Student: What is the target?

Tutor: It is a bacterial Sel1 repeat-containing protein, possibly just one domain of it. The site is a mostly helical surface with adjoining loops, and the binder is a nanobody.

Student: The target sequence is MATEELIKMKGDRLYKKALYEAQINNDNDAAFKLLTKSIGYKNPKAYYALGTWYLHGKHVEKNLELAIEYLNFSADGKYPEAFFDLGVCFEQGVGVKKDLDRAFEHYLQASLRGDKQSFYEVGRCYYHGIGVEKDQVLADYWLERAEELGITE

The starting nanobody sequence is QVQLVESGGGVVQAGGSLRLSCAASGSLGRLNVMAWYRQAPGNVRRLVAAISSIEGFTNYEDSVRGRFTISRDNAENTVSLQMNSLKPEDTAIYYCNVKIFLHPFILSDSSWGQGTQVTVSS

Predicted structure:
Amino acid sequence: MATEELIKMKGDRLYKKALYEAQINNDNDAAFKLLTKSIGYKNPKAYYALGTWYLHGKHVEKNLELAIEYLNFSADGKYPEAFFDLGVCFEQGVGVKKDLDRAFEHYLQASLRGDKQSFYEVGRCYYHGIGVEKDQVLADYWLERAEELGITE
Amino acid sequence: QVQLVESGGGVVQAGGSLRLSCAASGSLGRLNVMAWYRQAPGNVRRLVAAISSIEGFTNYEDSVRGRFTISRDNAENTVSLQMNSLKPEDTAIYYCNVKIFLHPFILSDSSWGQGTQVTVSS
């Protein structure tokens, strides 16, 4: 039987329980424990959740090294938002050495996987030459796509 | 600030039905949870039912499962609670709530309605 699918189902179930605890019961301690169990099954949504908590110091003590590690595991699982947040981290040098090439690469990966905000960021990168050769034609293309998705900044 | 207006409360006999409605004025964003809570006299406010824009799940207090149905209309920014097979124990002030999230696990804002009285007589 598909062991990989069973592992995903268990990780997803724990993630959904964590959502319930955080959103319905306002119990972030319970949510933290459930998210920690969920990453044991390599759940990319759970890695993203914990990564953003450590990145911003929400409900846990801020820890940029752990935040980057968890965001990378989430991106390994193809979660689009993780690519976006890593792009920002590389552009600003948060938790990692500033690296505009990697910032652009991560924004592009996020957009290709459906992260809507990243369409604007890719366009901005082409417009200003951030991590990629400046290209006004491509900048206009990406910014127009972002505008069609309702994103203008 | 999102404002919530409840309607549909009233007096009904045991076994009857009521439909509560709650309309939001303002933007809820893409990540939100709308819920109904109730408070009986002398008790704390307790969750009755919730419906998430995130992951699409619904949740019910055990005592109302199978009798109450929560639903939402995203076009009108409303949440409804269909209450069937009402019992005297359901008598309470019913409050609409919305929680707006920046990320699924990071609460941004929370708003409450003023409440609507539901009274179930024997």
């Amino acid at each position: 039987m598909a062991t990989e699918e069973l592992i995903k189902m268990k990780g997803d179930r724990l993630y959904k329980k964590a959502l319930y605890e955080a959103q319905i019961n306002n119990d972030n301690d319970a949510a933290f424990k459930l998210l920690t169990k969920s990453i044991g099954y390599k759940n990319p949504k759970a890695y993203y959740a914990l990564g953003t908590w450590y990145l911003h110091g929400k409900h846990v003590e801020k820890n940029l090294e752990l935040a980057i590690e968890y965001l990378n595991f989430s991106a390994d699982g193809k979660y689009p938002e993780a690519f976006f947040d890593l792009g920002v981290c590389f552009e600003q040098g948060v938790g990692v050495k500033k690296d505009l090439d990697r910032a652009f690469e991560h924004y592009l990966q996020a957009s290709l996987r459906g992260d809507k905000q990243s369409f604007y960021e890719v366009g901005r990168c082409y417009y200003h030459g951030i991590g990629v050769e400046k290209d006004q034609v491509l900048a206009d293309y990406w910014l127009e796509r972002a505008e069609e998705l309702g994103i203008t900044e | 600030q999102v404002q919530l207006v409840e309607s549909g409360g009233g007096v009904v006999q045991a076994g009857g039905s009521l439909r509560l409605s709650c309309a939001a004025s303002g933007s809820l964003g893409r990540l939100n949870v709308m819920a109904w809570y109730r408070q009986a006299p002398g008790n704390v406010r307790r969750l009755v039912a919730a419906i998430s824009s995130i992951e699409g799940f619904t949740n019910y207090e055990d005592s109302v499962r199978g009798r109450f149905t929560i639903s939402r209309d995203n076009a009108e920014n409303t949440v409804s609670l269909q209450m069937n097979s009402l019992k005297p124990e359901d008598t309470a002030i019913y409050y609409c709530n919305v929680k707006i999230f920046l990320h699924p696990f990071i609460l941004s804002d929370s708003s409450w309605g003023q409440g609507t009285q539901v009274t179930v007589s024997s």

How should I read the results?

Tutor: Every structure and every verdict on binding here is computed, not measured. Each variant is built on the best design so far, called the reference, and compared with it. Residues are numbered sequentially along each chain, not by an antibody scheme.

Student: The first variant puts leucine in place of Phe105 in the binder's CDR3. That ring nestles among the target's Tyr15, Ala18, Leu19, Ala22, Ala31, Leu35, Ala49 and Trp53, and its backbone hydrogen-bonds to Trp53. Should the variant bind worse?

Tutor: Yes, it is predicted to be worse than the reference. It has no reliable placement on the target, so its contacts are unknown. Leucine is hydrophobic too, but probably fills this pocket less well than a broad, flat ring.

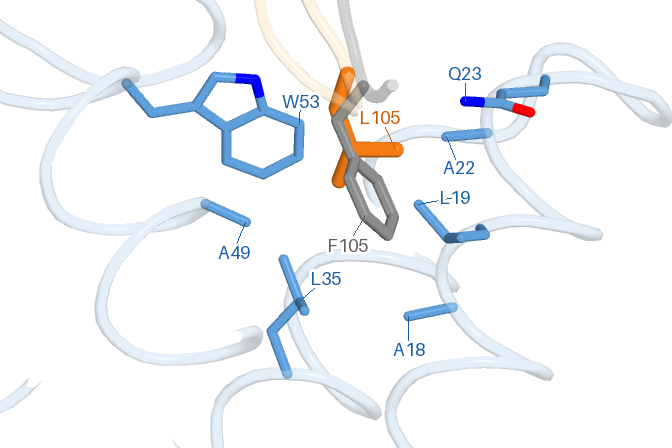
Leucine in place of binder Phe105, with the old side chain gray, the new one orange and target residues, including Leu19, Ala22 and Trp53, blue. These views use one predicted model apiece and draw its polar contacts as dashes; only those that persist from model to model count as bonds in the text.

Student: Next come tyrosine in place of Val33 in CDR1 and isoleucine in place of Glu55 in CDR2. Val33 rests against target Gln23, while Glu55 touches Leu19 and forms a salt bridge with Lys45. How would you describe the impact?

Tutor: Strongly negative, by prediction, and the binding arrangement becomes uncertain. Tyrosine may crowd Gln23, and isoleucine cannot form a salt bridge, but their effects cannot be separated.

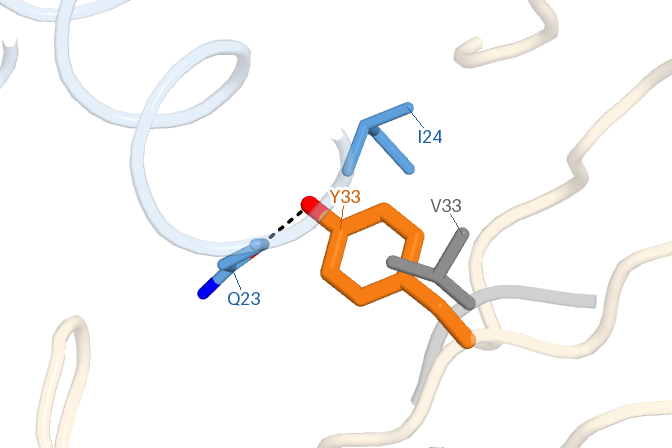
Tyrosine in place of binder Val33, near target Gln23 and Ile24.

Student: Does combining tyrosine in place of Val33, beside target Gln23, with leucine in place of the pocket-filling Phe105 reduce the binder's hold?

Tutor: Yes, the predicted hold is greatly reduced, again without a dependable structure. The loss exceeds that with leucine alone, suggesting that the bulky tyrosine carries its own cost.

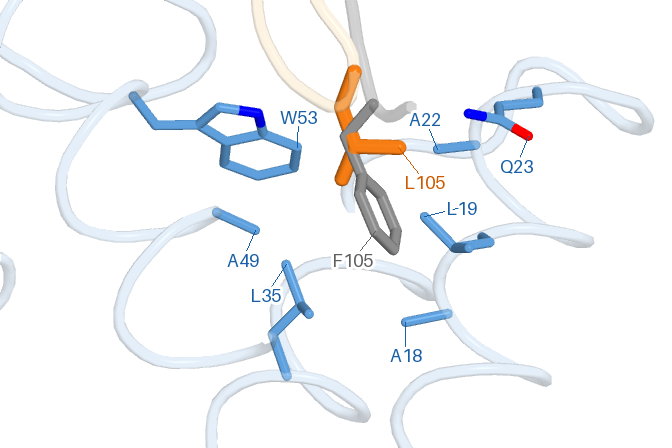
Leucine in place of binder Phe105, amid target Ala18, Leu19, Leu35 and Trp53.

Student: Pro104 in CDR3 hydrogen-bonds through its backbone to target Gln23. Is phenylalanine in place of Pro104 expected to enhance or reduce affinity?

Tutor: It is expected to reduce it sharply, and no convincing complex emerges. Proline restricts the backbone, so it may shape the loop that presents Phe105.

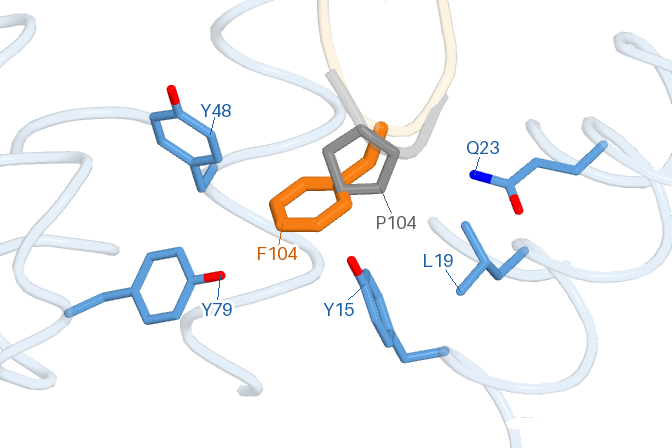
Phenylalanine in place of binder Pro104, near target Tyr15, Leu19, Gln23 and Tyr48.

Student: Ser52 in CDR2 only grazes target Gln23. Assess whether alanine in place of Ser52 damages binding.

Tutor: It doesn't; predicted binding improves, and this becomes the reference. Ala52 brushes Gln23 and Ile24. Binder Phe57 gains contact with target Lys16 and Tyr20, and Glu55 forms a salt bridge with Lys16, while Glu55 leaves Leu19 and binder Asn59 leaves Tyr20. Removing the hydroxyl perhaps lets CDR2 settle more favorably.

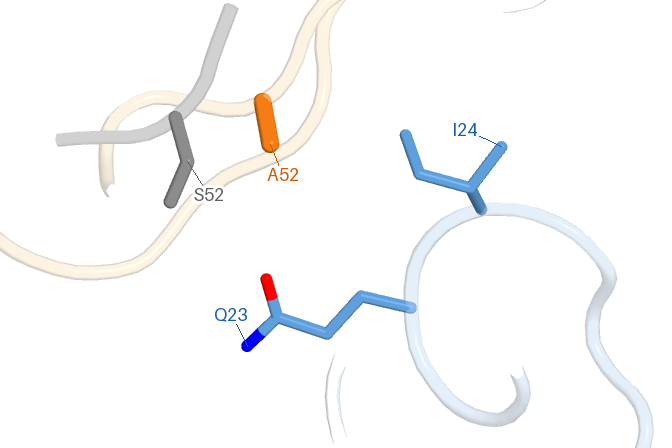
Alanine in place of binder Ser52, beside target Gln23 and Ile24.

Student: Now take leucine in place of Phe101, a CDR3 residue lying against target Gln23, and tyrosine in place of Phe105 in the pocket. Is this predicted to be the better binder?

Tutor: No, it is predicted to be far worse, with no trustworthy placement. Tyrosine's hydroxyl may sit poorly in a hydrophobic pocket, although the loss of the Phe101 ring could also be responsible.

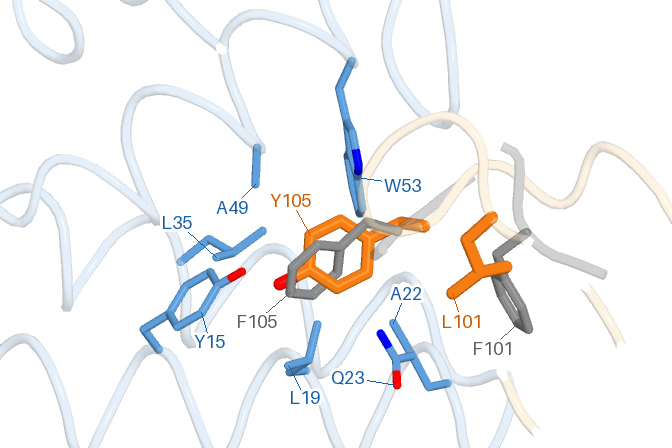
Tyrosine in place of binder Phe105 and leucine in place of Phe101, with target Leu19, Gln23, Leu35 and Trp53.

Student: Glu55 now pairs with target Lys16, and Phe105 still occupies the pocket. Should tyrosine in place of Glu55 with threonine in place of Phe105 bind worse than the reference?

Tutor: Yes, far worse in the prediction. Tyr55 touches Lys16 and Leu19 but makes no salt bridge. Thr105 hydrogen-bonds to target Trp53 and, through backbone, to His59, yet of the pocket residues it reaches only Ala22 and Trp53. Binder Val33 picks up target Ile24, and binder His103 picks up Thr52. These gains apparently cannot offset a largely emptied pocket and a lost charge pair.

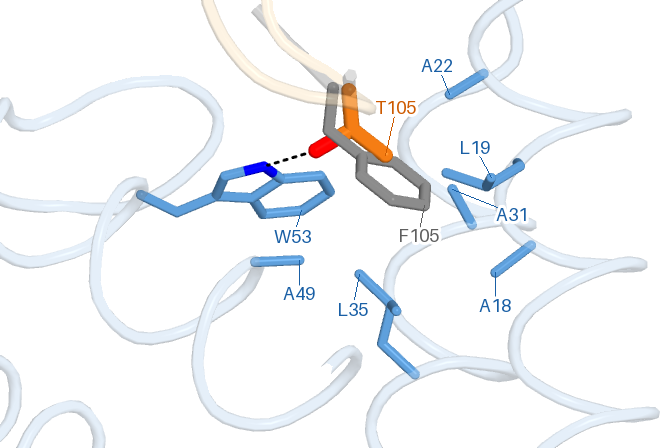
Threonine in place of binder Phe105, among target Leu19, Ala22, Leu35 and Trp53.

Student: Phe57 in CDR2 lies across target Lys16, Leu19, Tyr20 and Ile24. What is the impact of asparagine in place of Phe57?

Tutor: Negative, most likely. In the model, Asn57 makes no lasting contact, though binder Asn59 regains Tyr20. A small polar side chain probably cannot cover this largely nonpolar patch as the ring does.

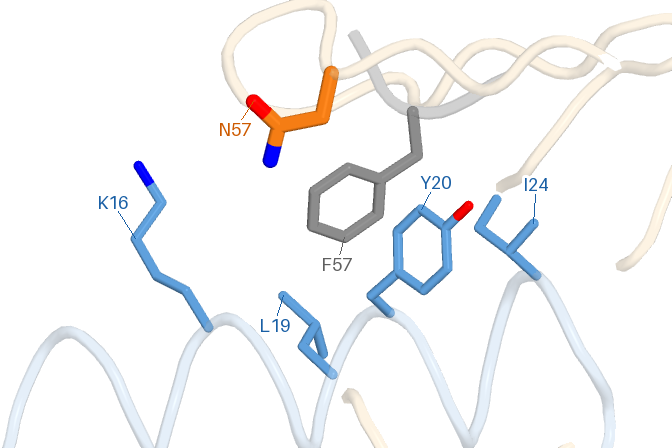
Asparagine in place of binder Phe57, facing target Lys16, Leu19, Tyr20 and Ile24.

Student: Does histidine in place of Val33, next to target Gln23, together with methionine in place of Phe105 in the pocket, weaken the hold?

Tutor: Yes, the computed hold is much weaker, and the binder's position is uncertain. Histidine may be too bulky beside Gln23, and flexible methionine may be a poor substitute for a rigid ring. Either could explain it.

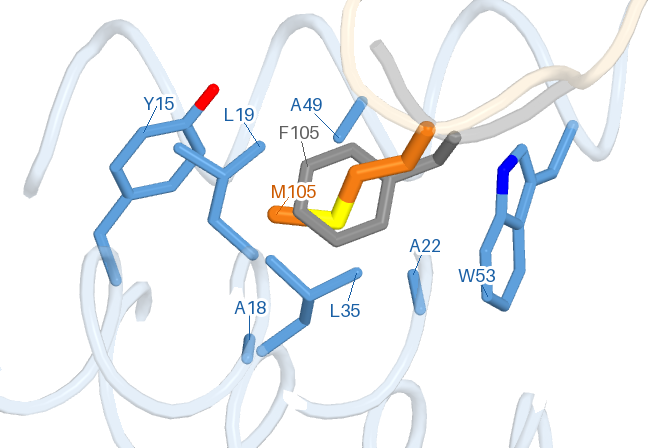
Methionine in place of binder Phe105, surrounded by target Tyr15, Leu19, Leu35 and Trp53.

Student: Consider valine in place of Pro104, whose backbone bonds to target Gln23, and tryptophan in place of Phe105 in the pocket. Is that enhancing or reducing for affinity?

Tutor: It is expected to be strongly reducing. Val104 keeps the backbone bond and touches Leu19, and Trp105 keeps the pocket contacts except Ala31. Binder Ile106 loses target Trp53, while Asn59 gains Tyr20. Such modest shifts hardly explain the drop; a larger ring or the missing proline may unsettle the loop.

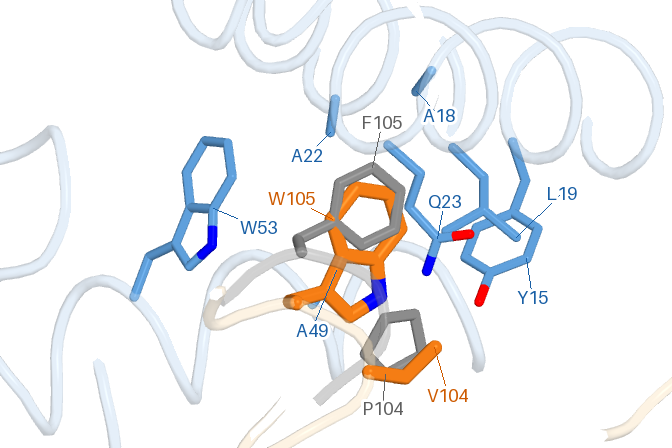
Tryptophan in place of binder Phe105 and valine in place of Pro104, near target Tyr15, Leu19, Gln23 and Trp53.

Student: Asn59 in CDR2 touches target Ile24. Assess whether leucine in place of Asn59, with isoleucine in place of the pocket residue Phe105, damages binding.

Tutor: It does; predicted binding suffers badly, leaving no credible arrangement to inspect. Branched isoleucine plausibly fits the pocket poorly, and the effect of Leu59 alone remains unknown.

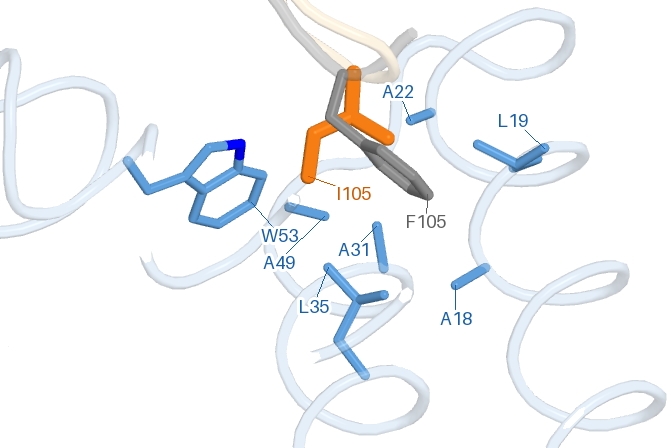
Isoleucine in place of binder Phe105, among target Ala18, Ala22, Leu35 and Trp53.

Student: In CDR3, Lys99 has no persistent target contact, and His103 hydrogen-bonds to target Tyr48. Is arginine in place of Lys99 with threonine in place of His103 the better binder?

Tutor: Yes, it is predicted better, and both mutations enter the reference. Arg99 hydrogen-bonds to the backbone of target Gln23 and lies against Asn26, while Thr103 makes no stable contact. Arginine's reach and extra hydrogen-bond donors may outweigh the lost Tyr48 bond, though neither mutation appears alone.

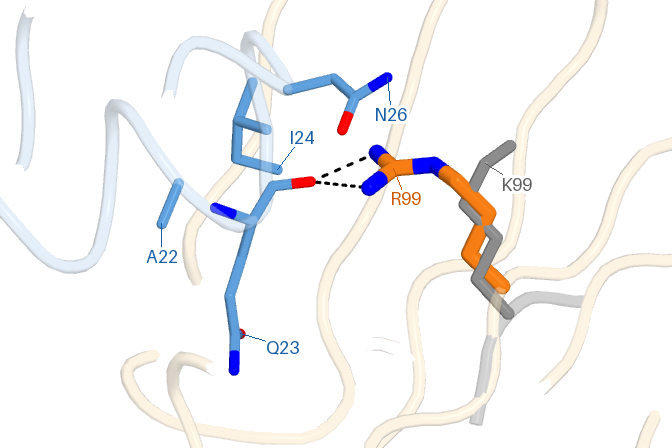
Arginine in place of binder Lys99, near target Ala22, Gln23, Ile24 and Asn26.

Student: Ile54 in CDR2 lightly touches target Leu19 and Gln23. Should asparagine in place of Ile54 bind worse?

Tutor: Yes, it is modelled as worse than the reference. Asn54 keeps only a glancing contact with Gln23. Even light contact with Leu19 may be useful, and a polar amide is a poor partner for leucine.

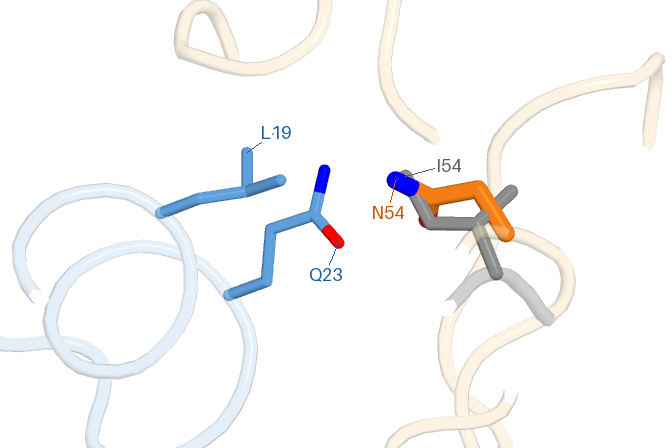
Asparagine in place of binder Ile54, beside target Leu19 and Gln23.

Student: Leu31 in CDR1 makes no consistent contact, and Asn59 now touches target Tyr20 and Ile24, hydrogen-bonding to Tyr20. How would you describe isoleucine in place of Leu31 with glutamine in place of Asn59?

Tutor: Positive, according to the prediction, so both are carried forward. Ile31 skims target Gln23. Gln59 keeps the Tyr20 hydrogen bond and the Ile24 contact, and binder Ile54 now sits firmly against Leu19. The fit may be snugger, but these small shifts do not show which mutation helps.

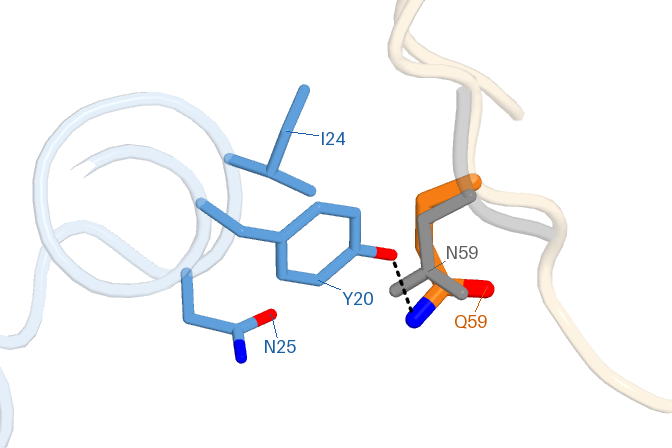
Glutamine in place of binder Asn59, near target Tyr20, Ile24 and Asn25.

Student: With Ile54 resting on target Leu19, does phenylalanine in place of Ile54 reduce the hold?

Tutor: Yes, the predicted hold falls steeply. Phe54 still touches Leu19, so the contacts don't explain it. Since asparagine also loses, this position may need both a nonpolar side chain and a compact shape.

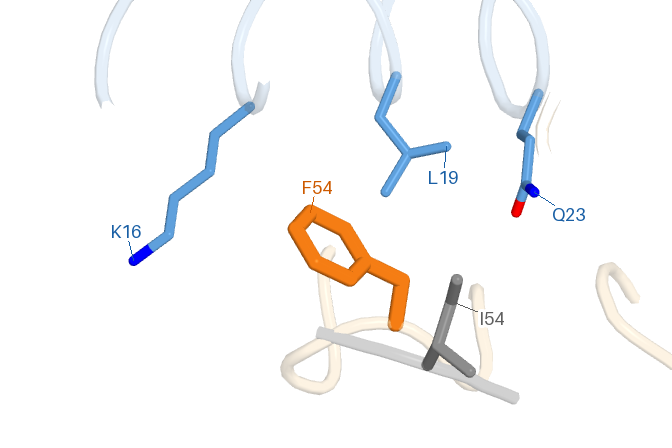
Phenylalanine in place of binder Ile54, with target Lys16, Leu19 and Gln23.

Student: Phe101 lies against target Gln23, and Ile106 in CDR3 against Thr52, Trp53 and Lys58. Is leucine in place of Phe101 with threonine in place of Ile106 enhancing or reducing?

Tutor: Affinity is expected to drop greatly. Leu101 still meets Gln23, but Thr106 merely brushes Lys58. CDR2 shifts too: Ile54 leaves target Leu19, Phe57 leaves Lys16, and Glu55 trades Lys16 for Lys45, while binder Ala50 gains Ile24. Lost hydrophobic cover over Trp53 is a plausible cause, though Leu101 may contribute.

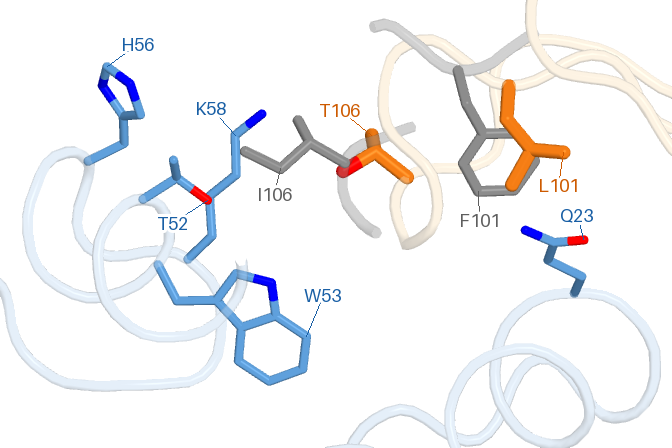
Threonine in place of binder Ile106 and leucine in place of Phe101, near target Gln23, Thr52, Trp53 and Lys58.

Student: In the reference, Glu55 forms a salt bridge with target Lys16. Assess whether lysine in place of Glu55 damages binding.

Tutor: It does; computed binding suffers. Lys55 has no lasting contact with the target. Reversing the charge removes the salt bridge and probably brings repulsion from the target's nearby lysines.

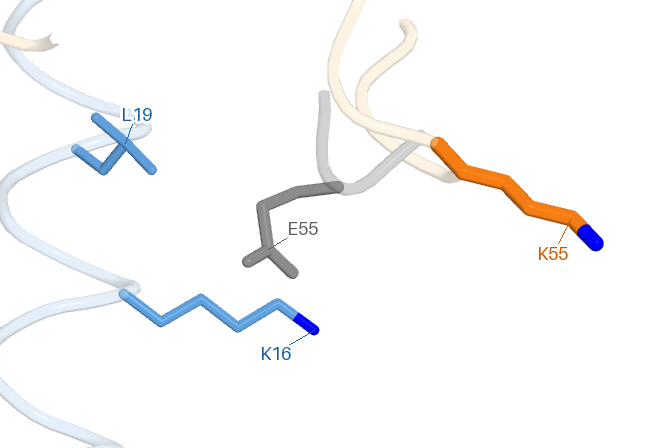
Lysine in place of binder Glu55, near target Lys16 and Leu19.

Student: Which design is best overall?

Tutor: The one carrying Ile31, Ala52, Gln59, Arg99 and Thr103. It is predicted to bind far better than the start, with a confidently modelled interface. Its sequence is QVQLVESGGGVVQAGGSLRLSCAASGSLGRINVMAWYRQAPGNVRRLVAAIASIEGFTQYEDSVRGRFTISRDNAENTVSLQMNSLKPEDTAIYYCNVRIFLTPFILSDSSWGQGTQVTVSS

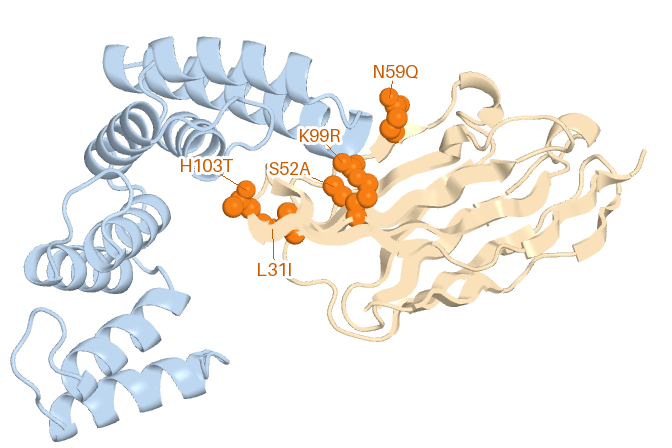
The whole final complex, with the target pale blue, the binder pale orange and side chains that differ from the start as orange spheres.

Student: What does this target want from a binder?

Tutor: In CDR3, the predictions favor phenylalanine at 105, filling the hydrophobic pocket between target Leu19 and Trp53. Every variant replacing it fares worse, though only leucine is tried alone. Around it they favor Pro104 and Phe101 at target Gln23, hydrophobic Ile106 against Trp53, and Arg99, introduced with Thr103, reaching Gln23 and Asn26.

In CDR2, they favor a small alanine at 52, compact nonpolar isoleucine at 54 against Leu19, an acid at 55 for Lys16, and an aromatic ring at 57 over Leu19, Tyr20 and Ile24. Glutamine at 59, introduced with Ile31, supplies an amide for Tyr20.

They disfavor large rings at binder positions 54 and 104, and probably 33, small polar residues at 54 and 57, and probably 106, and a positive charge at 55.